Biochemist: The target is a DUF3127 domain-containing protein, possibly just one domain of it, and the binder is a nanobody.

Target sequence: MDLVLNCKVKKVGQLQTGTSKAGNPWQKRNLLVEEIGSMYAKEVYFYVMGNLCDLQLKEGDTITAHLEIRAREYQGKYYNEVGCFKIDMPQLAQAPAPAPSPAPAQPERRDDLPF

Starting nanobody: QVQLQESGGGLVQPGGSLRLSCSASGSRLILIGMGWYRQALGKQRELVANIYSTGTTKYIDSVKGRFTISRDNAKNMVYLQMNSLKPEDTAVYFCNARFGRLFDPDDPASYWGQGTQVTVSS

The predicted pose of the binder on its target:
Amino acid sequence: MDLVLNCKVKKVGQLQTGTSKAGNPWQKRNLLVEEIGSMYAKEVYFYVMGNLCDLQLKEGDTITAHLEIRAREYQGKYYNEVGCFKIDMPQLAQAPAPAPSPAPAQPERRDDLPF
Amino acid sequence: QVQLQESGGGLVQPGGSLRLSCSASGSRLILIGMGWYRQALGKQRELVANIYSTGTTKYIDSVKGRFTISRDNAKNMVYLQMNSLKPEDTAVYFCNARFGRLFDPDDPASYWGQGTQVTVSS
């Protein structure tokens, strides 16, 4: 199922970095967005990984986010994990040059659950 | 499906320059890193340069100072600028892209281009 959300960026989280068990560097960024076109605007919180972390999103940007959701179990309770694998931006938006590599940040871990 | 498209090889004189390009795409997959490997006649494929989605780069010693890897993560592109080329740089150069799954990026899969010939001869 494709979960597609037209939204406005409200907050851009700090870049999180680390090294996978296989030794591959990874990066992650949390985003808070607000649904566009709803009388009862909903906020949605999800993360991006890999190359999507470098899109230089700013508060107020309009994007189309392609989301996936899966259940996670922790200590006998279930939580939804929401991730984004593709972001579409307006083609007429100016795209700045890619940012330099950020300073190291603390990795985000699953034990941030249960919420 | 993962798709790789690379270009930029050719014949050049010693001391010359070439720029290799590679694009990578994969539906519902996360690009973890890209790089270039090379295989000279009669030798095993060897790493030349890697760039990770974090921007971290790695080079083999024989190309440091002469080759520069760079990226455009918004377009899933990687470039290898090859300066001060030497005959020992002659090889088939392969683009490598590593993709992981959104919720489980710890076991990325490698994908390879068809290779582009770089020949440095006087």
């Amino acid at each position: 199922m494709d979960l597609v959300l037209n939204c406005k960026v409200k907050k851009v989280g700090q870049l999180q970095t680390g090294t996978s068990k296989a030794g591959n560097p990874w990066q992650k960024r949390n985003l808070l967005v607000e649904e566009i076109g709803s009388m009862y605007a909903k906020e949605v919180y999800f993360y991006v990984m890999g190359n999507l972390c470098d899109l230089q999103l700013k508060e107020g940007d309009t994007i189309t986010a392609h989301l996936e959701i899966r259940a996670r179990e922790y200590q006998g309770k279930y939580y939804n994990e929401v991730g984004c694998f593709k972001i579409d931006m307006p083609q007429l938006a100016q795209a700045p040059a890619p940012a330099p590599s950020p300073a190291p940040a603390q990795p985000e871990r699953r034990d941030d659950l249960p919420f | 499906q993962v798709q790789l498209q690379e270009s930029g090889g050719g014949l050049v004189q010693p001391g010359g320059s070439l720029r290799l390009s590679c694009s990578a795409s994969g539906s519902r997959l996360i690009l973890i890193g890209m790089g270039w490997y090379r295989q000279a006649l009669g030798k095993q494929r060897e790493l030349v340069a890697n760039i990770y989605s974090t921007g971290t780069t790695k080079y083999i010693d024989s190309v440091k100072g002469r080759f520069t890897i760079s990226r455009d993560n918004a377009k899933n592109m990687v470039y290898l600028q090859m300066n001060s080329l030497k005959p020992e740089d002659t090889a088939v150069y392969f683009c490598n892209a590593r993709f992981g799954r959104l919720f489980d990026p710890d076991d990325p899969a490698s994908y390879w281009g068809q290779g582009t010939q770089v020949t440095v001869s006087s």

Where does the nanobody sit?

Structural biologist: Mostly across the target's strands. Numbering each chain sequentially, CDR1 lies against target M49, N51 and F85, CDR2 against P25 to Q27, and CDR3 reaches Y47, E68 and R70. Framework residues hydrogen-bond to target N51 and D54. All structures here are predictions, and every verdict on binding is computed from them, not measured. Each trial is compared with the working design, which is replaced only when a variant outranks it.

Biochemist: The first trial is T54->A/F103->I/D106->Y. How does it fare?

Structural biologist: It ranks lower, with no reliable placement on the target. Binder T54 lay along target P25 to Q27, D106 touched S20, and F103 spread over Y47, E68 to R70, E81 and G83. Isoleucine probably covers less of that surface than a flat ring, but the three mutations can't be separated.

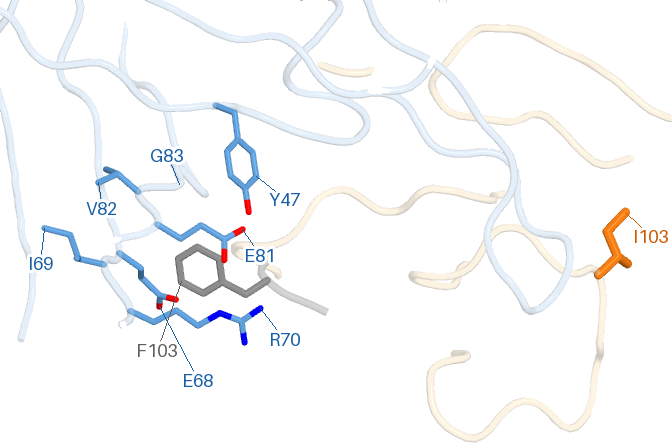
F103->I laid onto the earlier pose near target Y47, E68 and R70, with the old side chain gray, the new one orange and target residues blue. Each close-up shows one of several predicted models, with close polar atoms joined by dashes; the description keeps to bonds found in a majority of the models.

Biochemist: What about S53->L/F103->P/P105->I?

Structural biologist: The calculation disfavors it, and its docking is uncertain. Binder F103 had a backbone hydrogen bond to target R70, and proline offers neither an aromatic ring nor an amide hydrogen. Disturbing S53 at target Q27, or P105 at M49, could also matter.

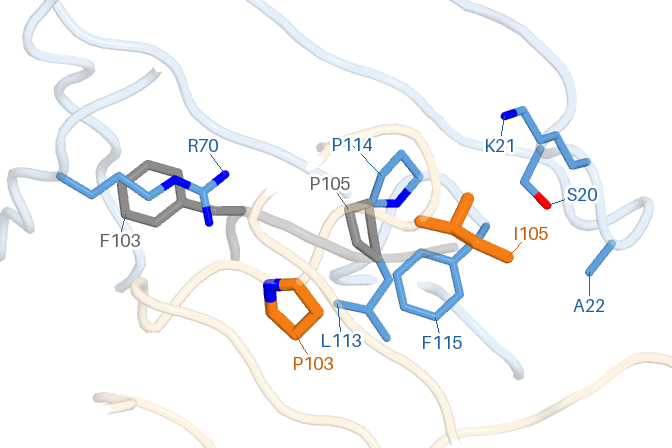
F103->P and P105->I, with target S20, K21, R70 and F115.

Biochemist: And L31->S/L102->G/P105->I?

Structural biologist: A poorer predicted binder, again without a dependable pose. Binder L31 rested against target N51, and L102 against G83 and C84. Serine and glycine strip away that nonpolar bulk, a plausible cost, though position 105 changes too.

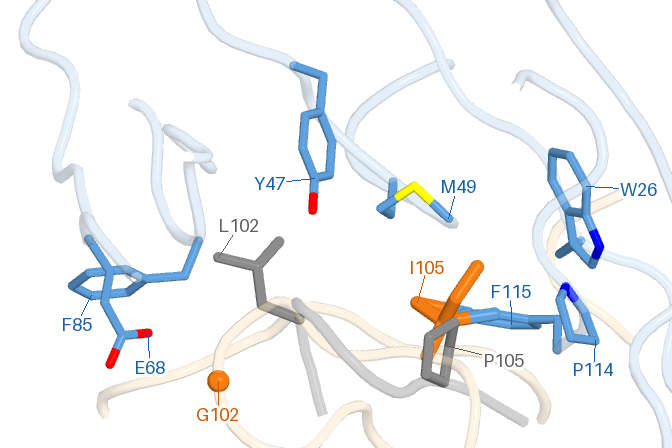
L102->G and P105->I, with target W26, Y47, M49 and F85.

Biochemist: What does A109->V do?

Structural biologist: It ranks about level, so alanine stays. The nanobody moves somewhat, but neither side chain at this CDR3 position keeps hold of the target.

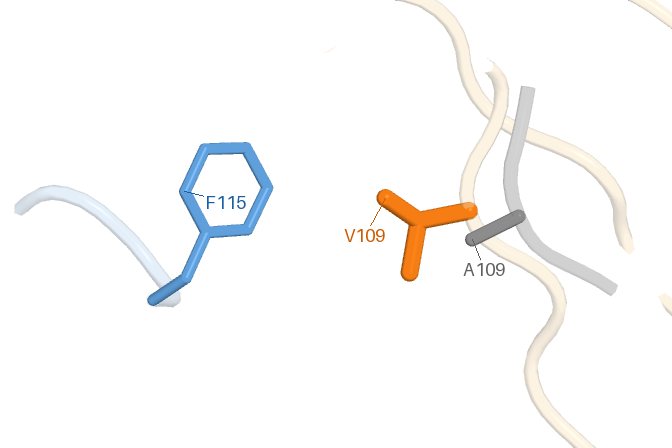
A109->V, with target F115.

Biochemist: Next is I30->V/L31->F/P105->L.

Structural biologist: That underperforms in silico. Binder I30 and P105 both touched target M49, with I30 also on F85 and L31 on N51. All three replacements are hydrophobic, so shape may matter here, but the predicted complex is too uncertain to show how.

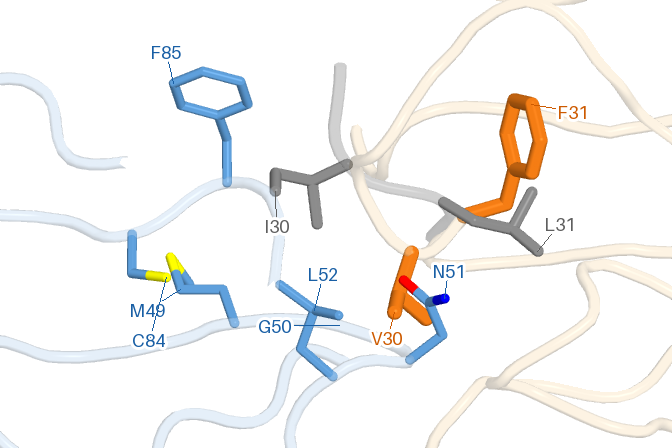
I30->V and L31->F laid onto the earlier pose, with target M49, N51 and F85.

Biochemist: How about R98->K/G100->F/P105->I?

Structural biologist: It outperforms the start in silico and becomes the working design. In CDR3, G100 had no steady contact, whereas F100 lies against target M49. Position 105 moves from M49 to target W26, and K98 grazes N24. As the nanobody resettles, its L102 gains target Y47 and its D106 gains K21, while T54 leaves W26. Covering both methionine and tryptophan with nonpolar side chains probably helps, though the credit belongs to the set.

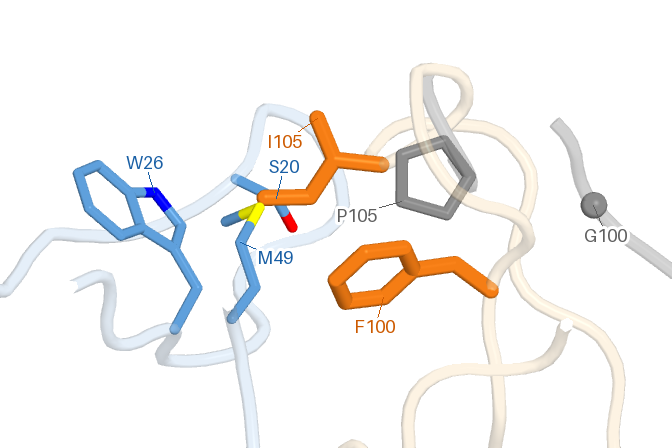
P105->I and G100->F, with target S20, W26 and M49.

Biochemist: From there, R28->K/S53->L/L102->F?

Structural biologist: It ranks lower and finds no convincing pose. Binder R28 formed salt bridges with target D2 and E68, S53 skimmed Q27 and G50, and L102 nestled among Y47, E68 and G83 to F85. Lysine keeps the charge, while the other two add bulk, so crowding is one unconfirmed possibility.

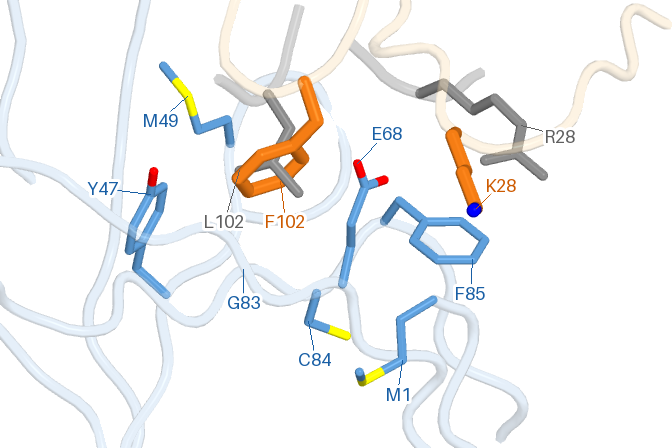
L102->F and R28->K, with target Y47, E68, G83 and F85.

Biochemist: What happens with I105->S alone?

Structural biologist: The calculation disfavors it. Binder I105 leaned on target W26, and serine makes no lasting contact. The nanobody shifts, gaining a backbone hydrogen bond from L31 to target N51 but losing the one from D106 to K21. I infer that the tryptophan favors a sizeable nonpolar partner, and isoleucine stays.

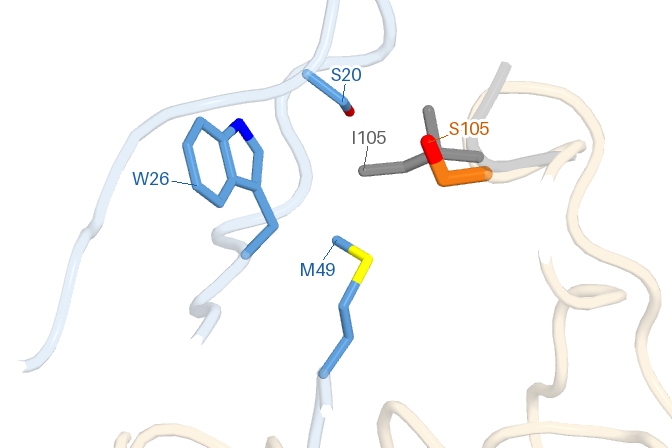
I105->S, with target S20, W26 and M49.

Biochemist: And I30->F/L31->A/S53->I?

Structural biologist: Its rank is essentially unchanged, so it isn't carried forward. Binder F30 keeps target M49 and F85 and adds G50, while I53 sits against W26, Q27, G50 and N51. However, A31 gives up leucine's light touch on G50 and N51, and binder L102 slips off C84. Gains and losses may cancel.

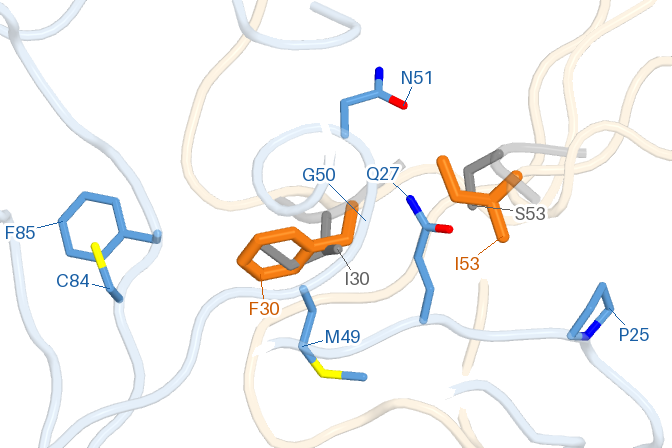
I30->F and S53->I, with target Q27, M49, G50 and F85.

Biochemist: Does A109->E make a difference?

Structural biologist: It ties with the working design and is dropped. The pose drifts, but glutamate finds no steady partner on the target, just like alanine and valine. This position seems indifferent to modest changes of size or charge.

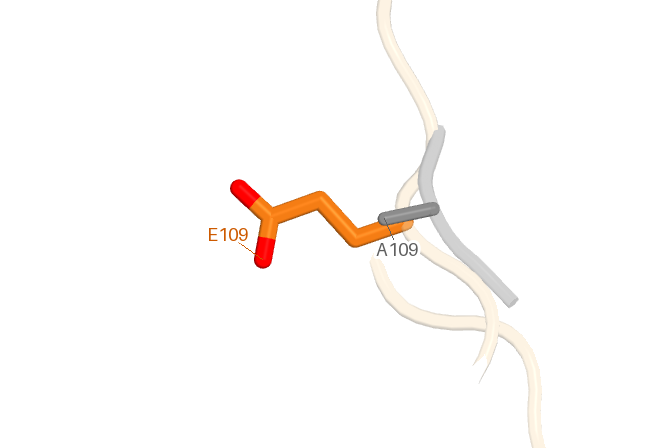
A109->E, with no target residue close enough to be drawn.

Biochemist: What about S53->T?

Structural biologist: Neither favored nor disfavored, so serine remains. Threonine's extra methyl group turns a glancing CDR2 contact into closer packing with target G50 and N51. But the binder shifts, and framework N73 loses its hydrogen bond to target D54, perhaps offsetting that.

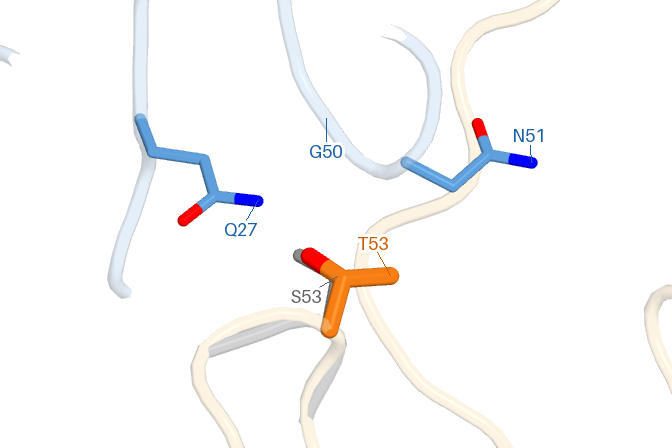
S53->T, with the old binder laid onto the new pose beside target Q27, G50 and N51.

Biochemist: Now I32->L/L102->Q/D106->N.

Structural biologist: A much poorer predicted binder, with no trustworthy docking. Binder I32 touched target N24, and D106 hydrogen-bonded to the K21 backbone. Glutamine at 102 puts a polar amide where leucine lay between target Y47 and F85. That is a reasonable suspect, but it isn't isolated.

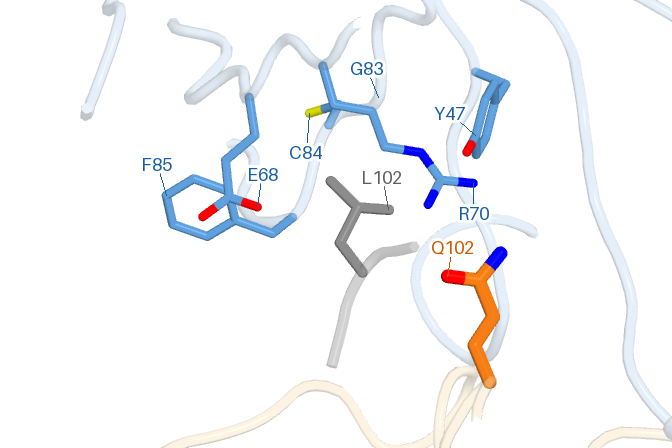
L102->Q laid onto the earlier pose, with target Y47, E68 and F85.

Biochemist: And Y52->F/R101->I/L102->F?

Structural biologist: It ranks far lower, and its placement is unresolved. Binder Y52, which lay on target P25, loses its hydroxyl, and R101 loses the charge behind its salt bridge with target E68. Position 102 also grows bulkier. Every variant replacing L102 has underperformed, though always with other mutations present.

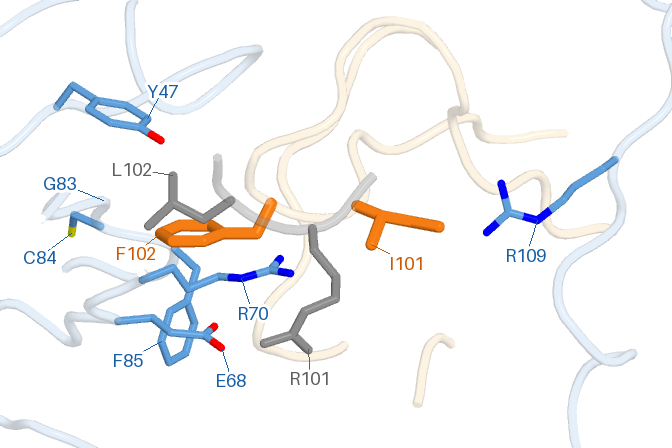
L102->F and R101->I, with target Y47, E68, R70 and F85.

Biochemist: How does K98->L do?

Structural biologist: The calculation favors it, making it the working design. Leucine only brushes target N24, as lysine did. The nanobody repositions and its T54 regains target W26, but the contacts at 98 don't explain the gain.

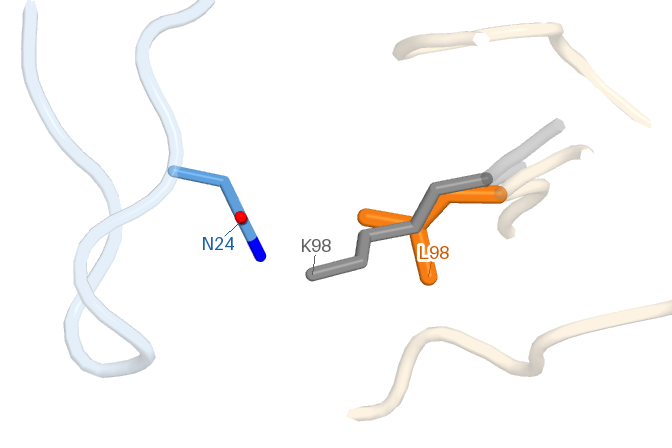
K98->L, with target N24.

Biochemist: Then I32->L/S53->T/L98->K, which puts the lysine back?

Structural biologist: It ranks higher, and all three mutations carry forward. This time binder K98 reaches the target's C-terminal tail, forming a salt bridge with D111 and lying against F115. L32 keeps the target N24 contact, and T53 adds N51 while retaining serine's contact with G50 and backbone hydrogen bond to Q27. Lysine suits an acidic tail, yet leucine just outranked it and threonine alone was neutral, so the benefit appears to depend on context.

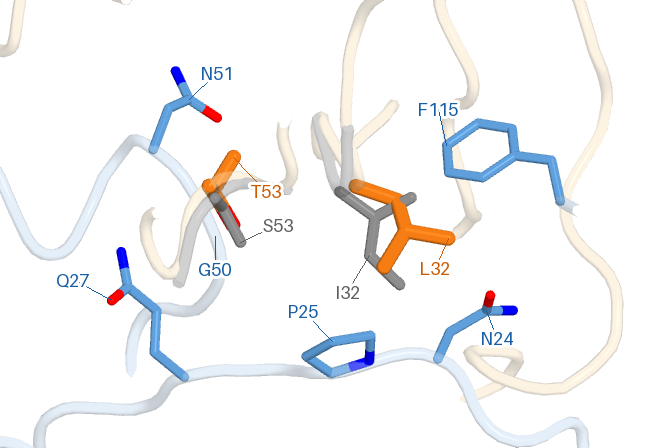
S53->T and I32->L, with the old binder laid onto the new pose near target N24, G50, N51 and F115.

Biochemist: What does R28->G give?

Structural biologist: A better predicted binder, which becomes the working design. The CDR1 arginine bridged to target D2 and E68 and rested on F85, whereas glycine merely grazes F85. Binder T53's hydrogen bond to Q27, R71's salt bridge with D54 and L102's contact with C84 also disappear. Those losses can't account for an improvement. Glycine might let the loop relax, but that is conjecture.

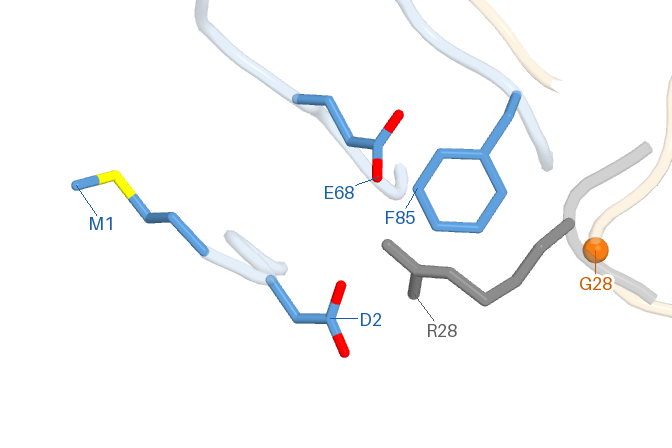
R28->G, with target D2, E68 and F85.

Biochemist: And N50->S/F100->T/I105->V?

Structural biologist: It underperforms badly in silico. Binder S50 still touches target F115, but T100 loses M49. V105 moves onto M49, abandoning W26 and isoleucine's backbone hydrogen bond to N24. Binder L32 and D106 lose their hold on N24 too, and new hydrogen bonds elsewhere don't make up for it. Probably the smaller side chains can't cover M49 and W26 together.

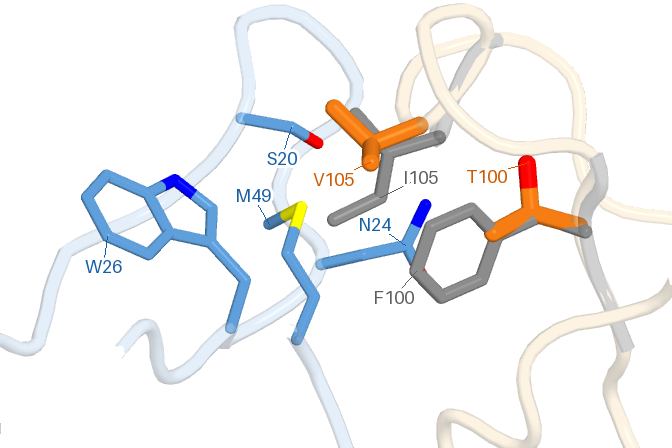
I105->V and F100->T, with target N24, W26 and M49.

Biochemist: What about Y52->N?

Structural biologist: The calculation strongly disfavors it. The CDR2 tyrosine touched both target P25 and F115, while asparagine retains only P25. Binder L31 also lets go of target N51, and T53 of G50 and N51. The large ring seems to link the tail to the main site and steady nearby contacts.

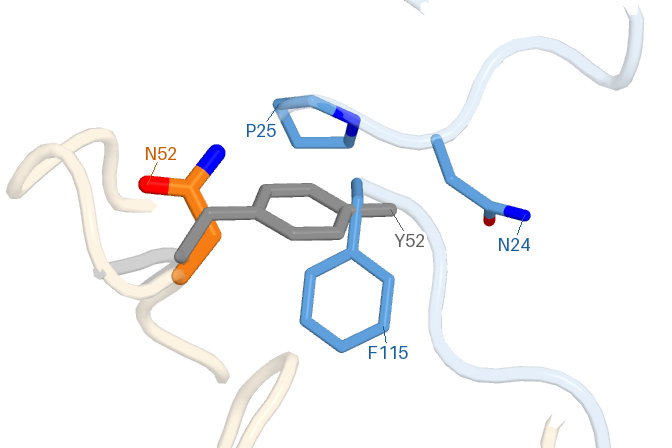
Y52->N, with target N24, P25 and F115.

Biochemist: Which design comes out best overall?

Structural biologist: The one carrying R28->G/I32->L/S53->T/R98->K/G100->F/P105->I. It ranks far higher than the start, and its interface is confidently predicted.

Final nanobody: QVQLQESGGGLVQPGGSLRLSCSASGSGLILLGMGWYRQALGKQRELVANIYTTGTTKYIDSVKGRFTISRDNAKNMVYLQMNSLKPEDTAVYFCNAKFFRLFDIDDPASYWGQGTQVTVSS

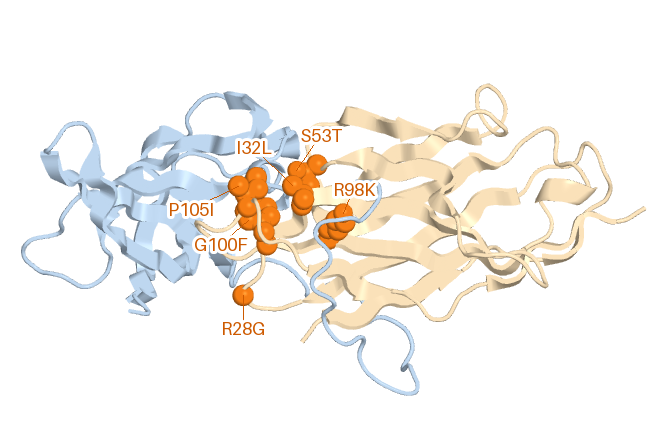
The whole final complex, with the target pale blue, the binder pale orange and side chains that differ from the start as orange spheres.

Biochemist: So what does this target want from a binder?

Structural biologist: The predictions favor nonpolar coverage of its strands: binder I105 on target W26, F100 on M49, I30 on M49 and F85, L102 between Y47 and F85, and F103 across E68 to R70. Of these, only 105 is tested by a single mutation. Around them sit hydrogen bonds, from binder D106 to target S20, A22 and N24, N73 to D54, and N76 to N51.

They also favor a large aromatic at binder 52, spanning target P25 and F115. In the final model, binder K98 hydrogen-bonds to the F115 backbone, and Y37, L47, Y111 and W112 meet the tail as well, although such a proline-rich stretch may be mobile in solution. Glycine is preferred to arginine at binder 28 despite the lost salt bridges, while 109 tolerates the changes tried.

The calculations argue against small polar residues at binder 52 or 105 and, less directly, against shrinking F100 or replacing L102 or F103.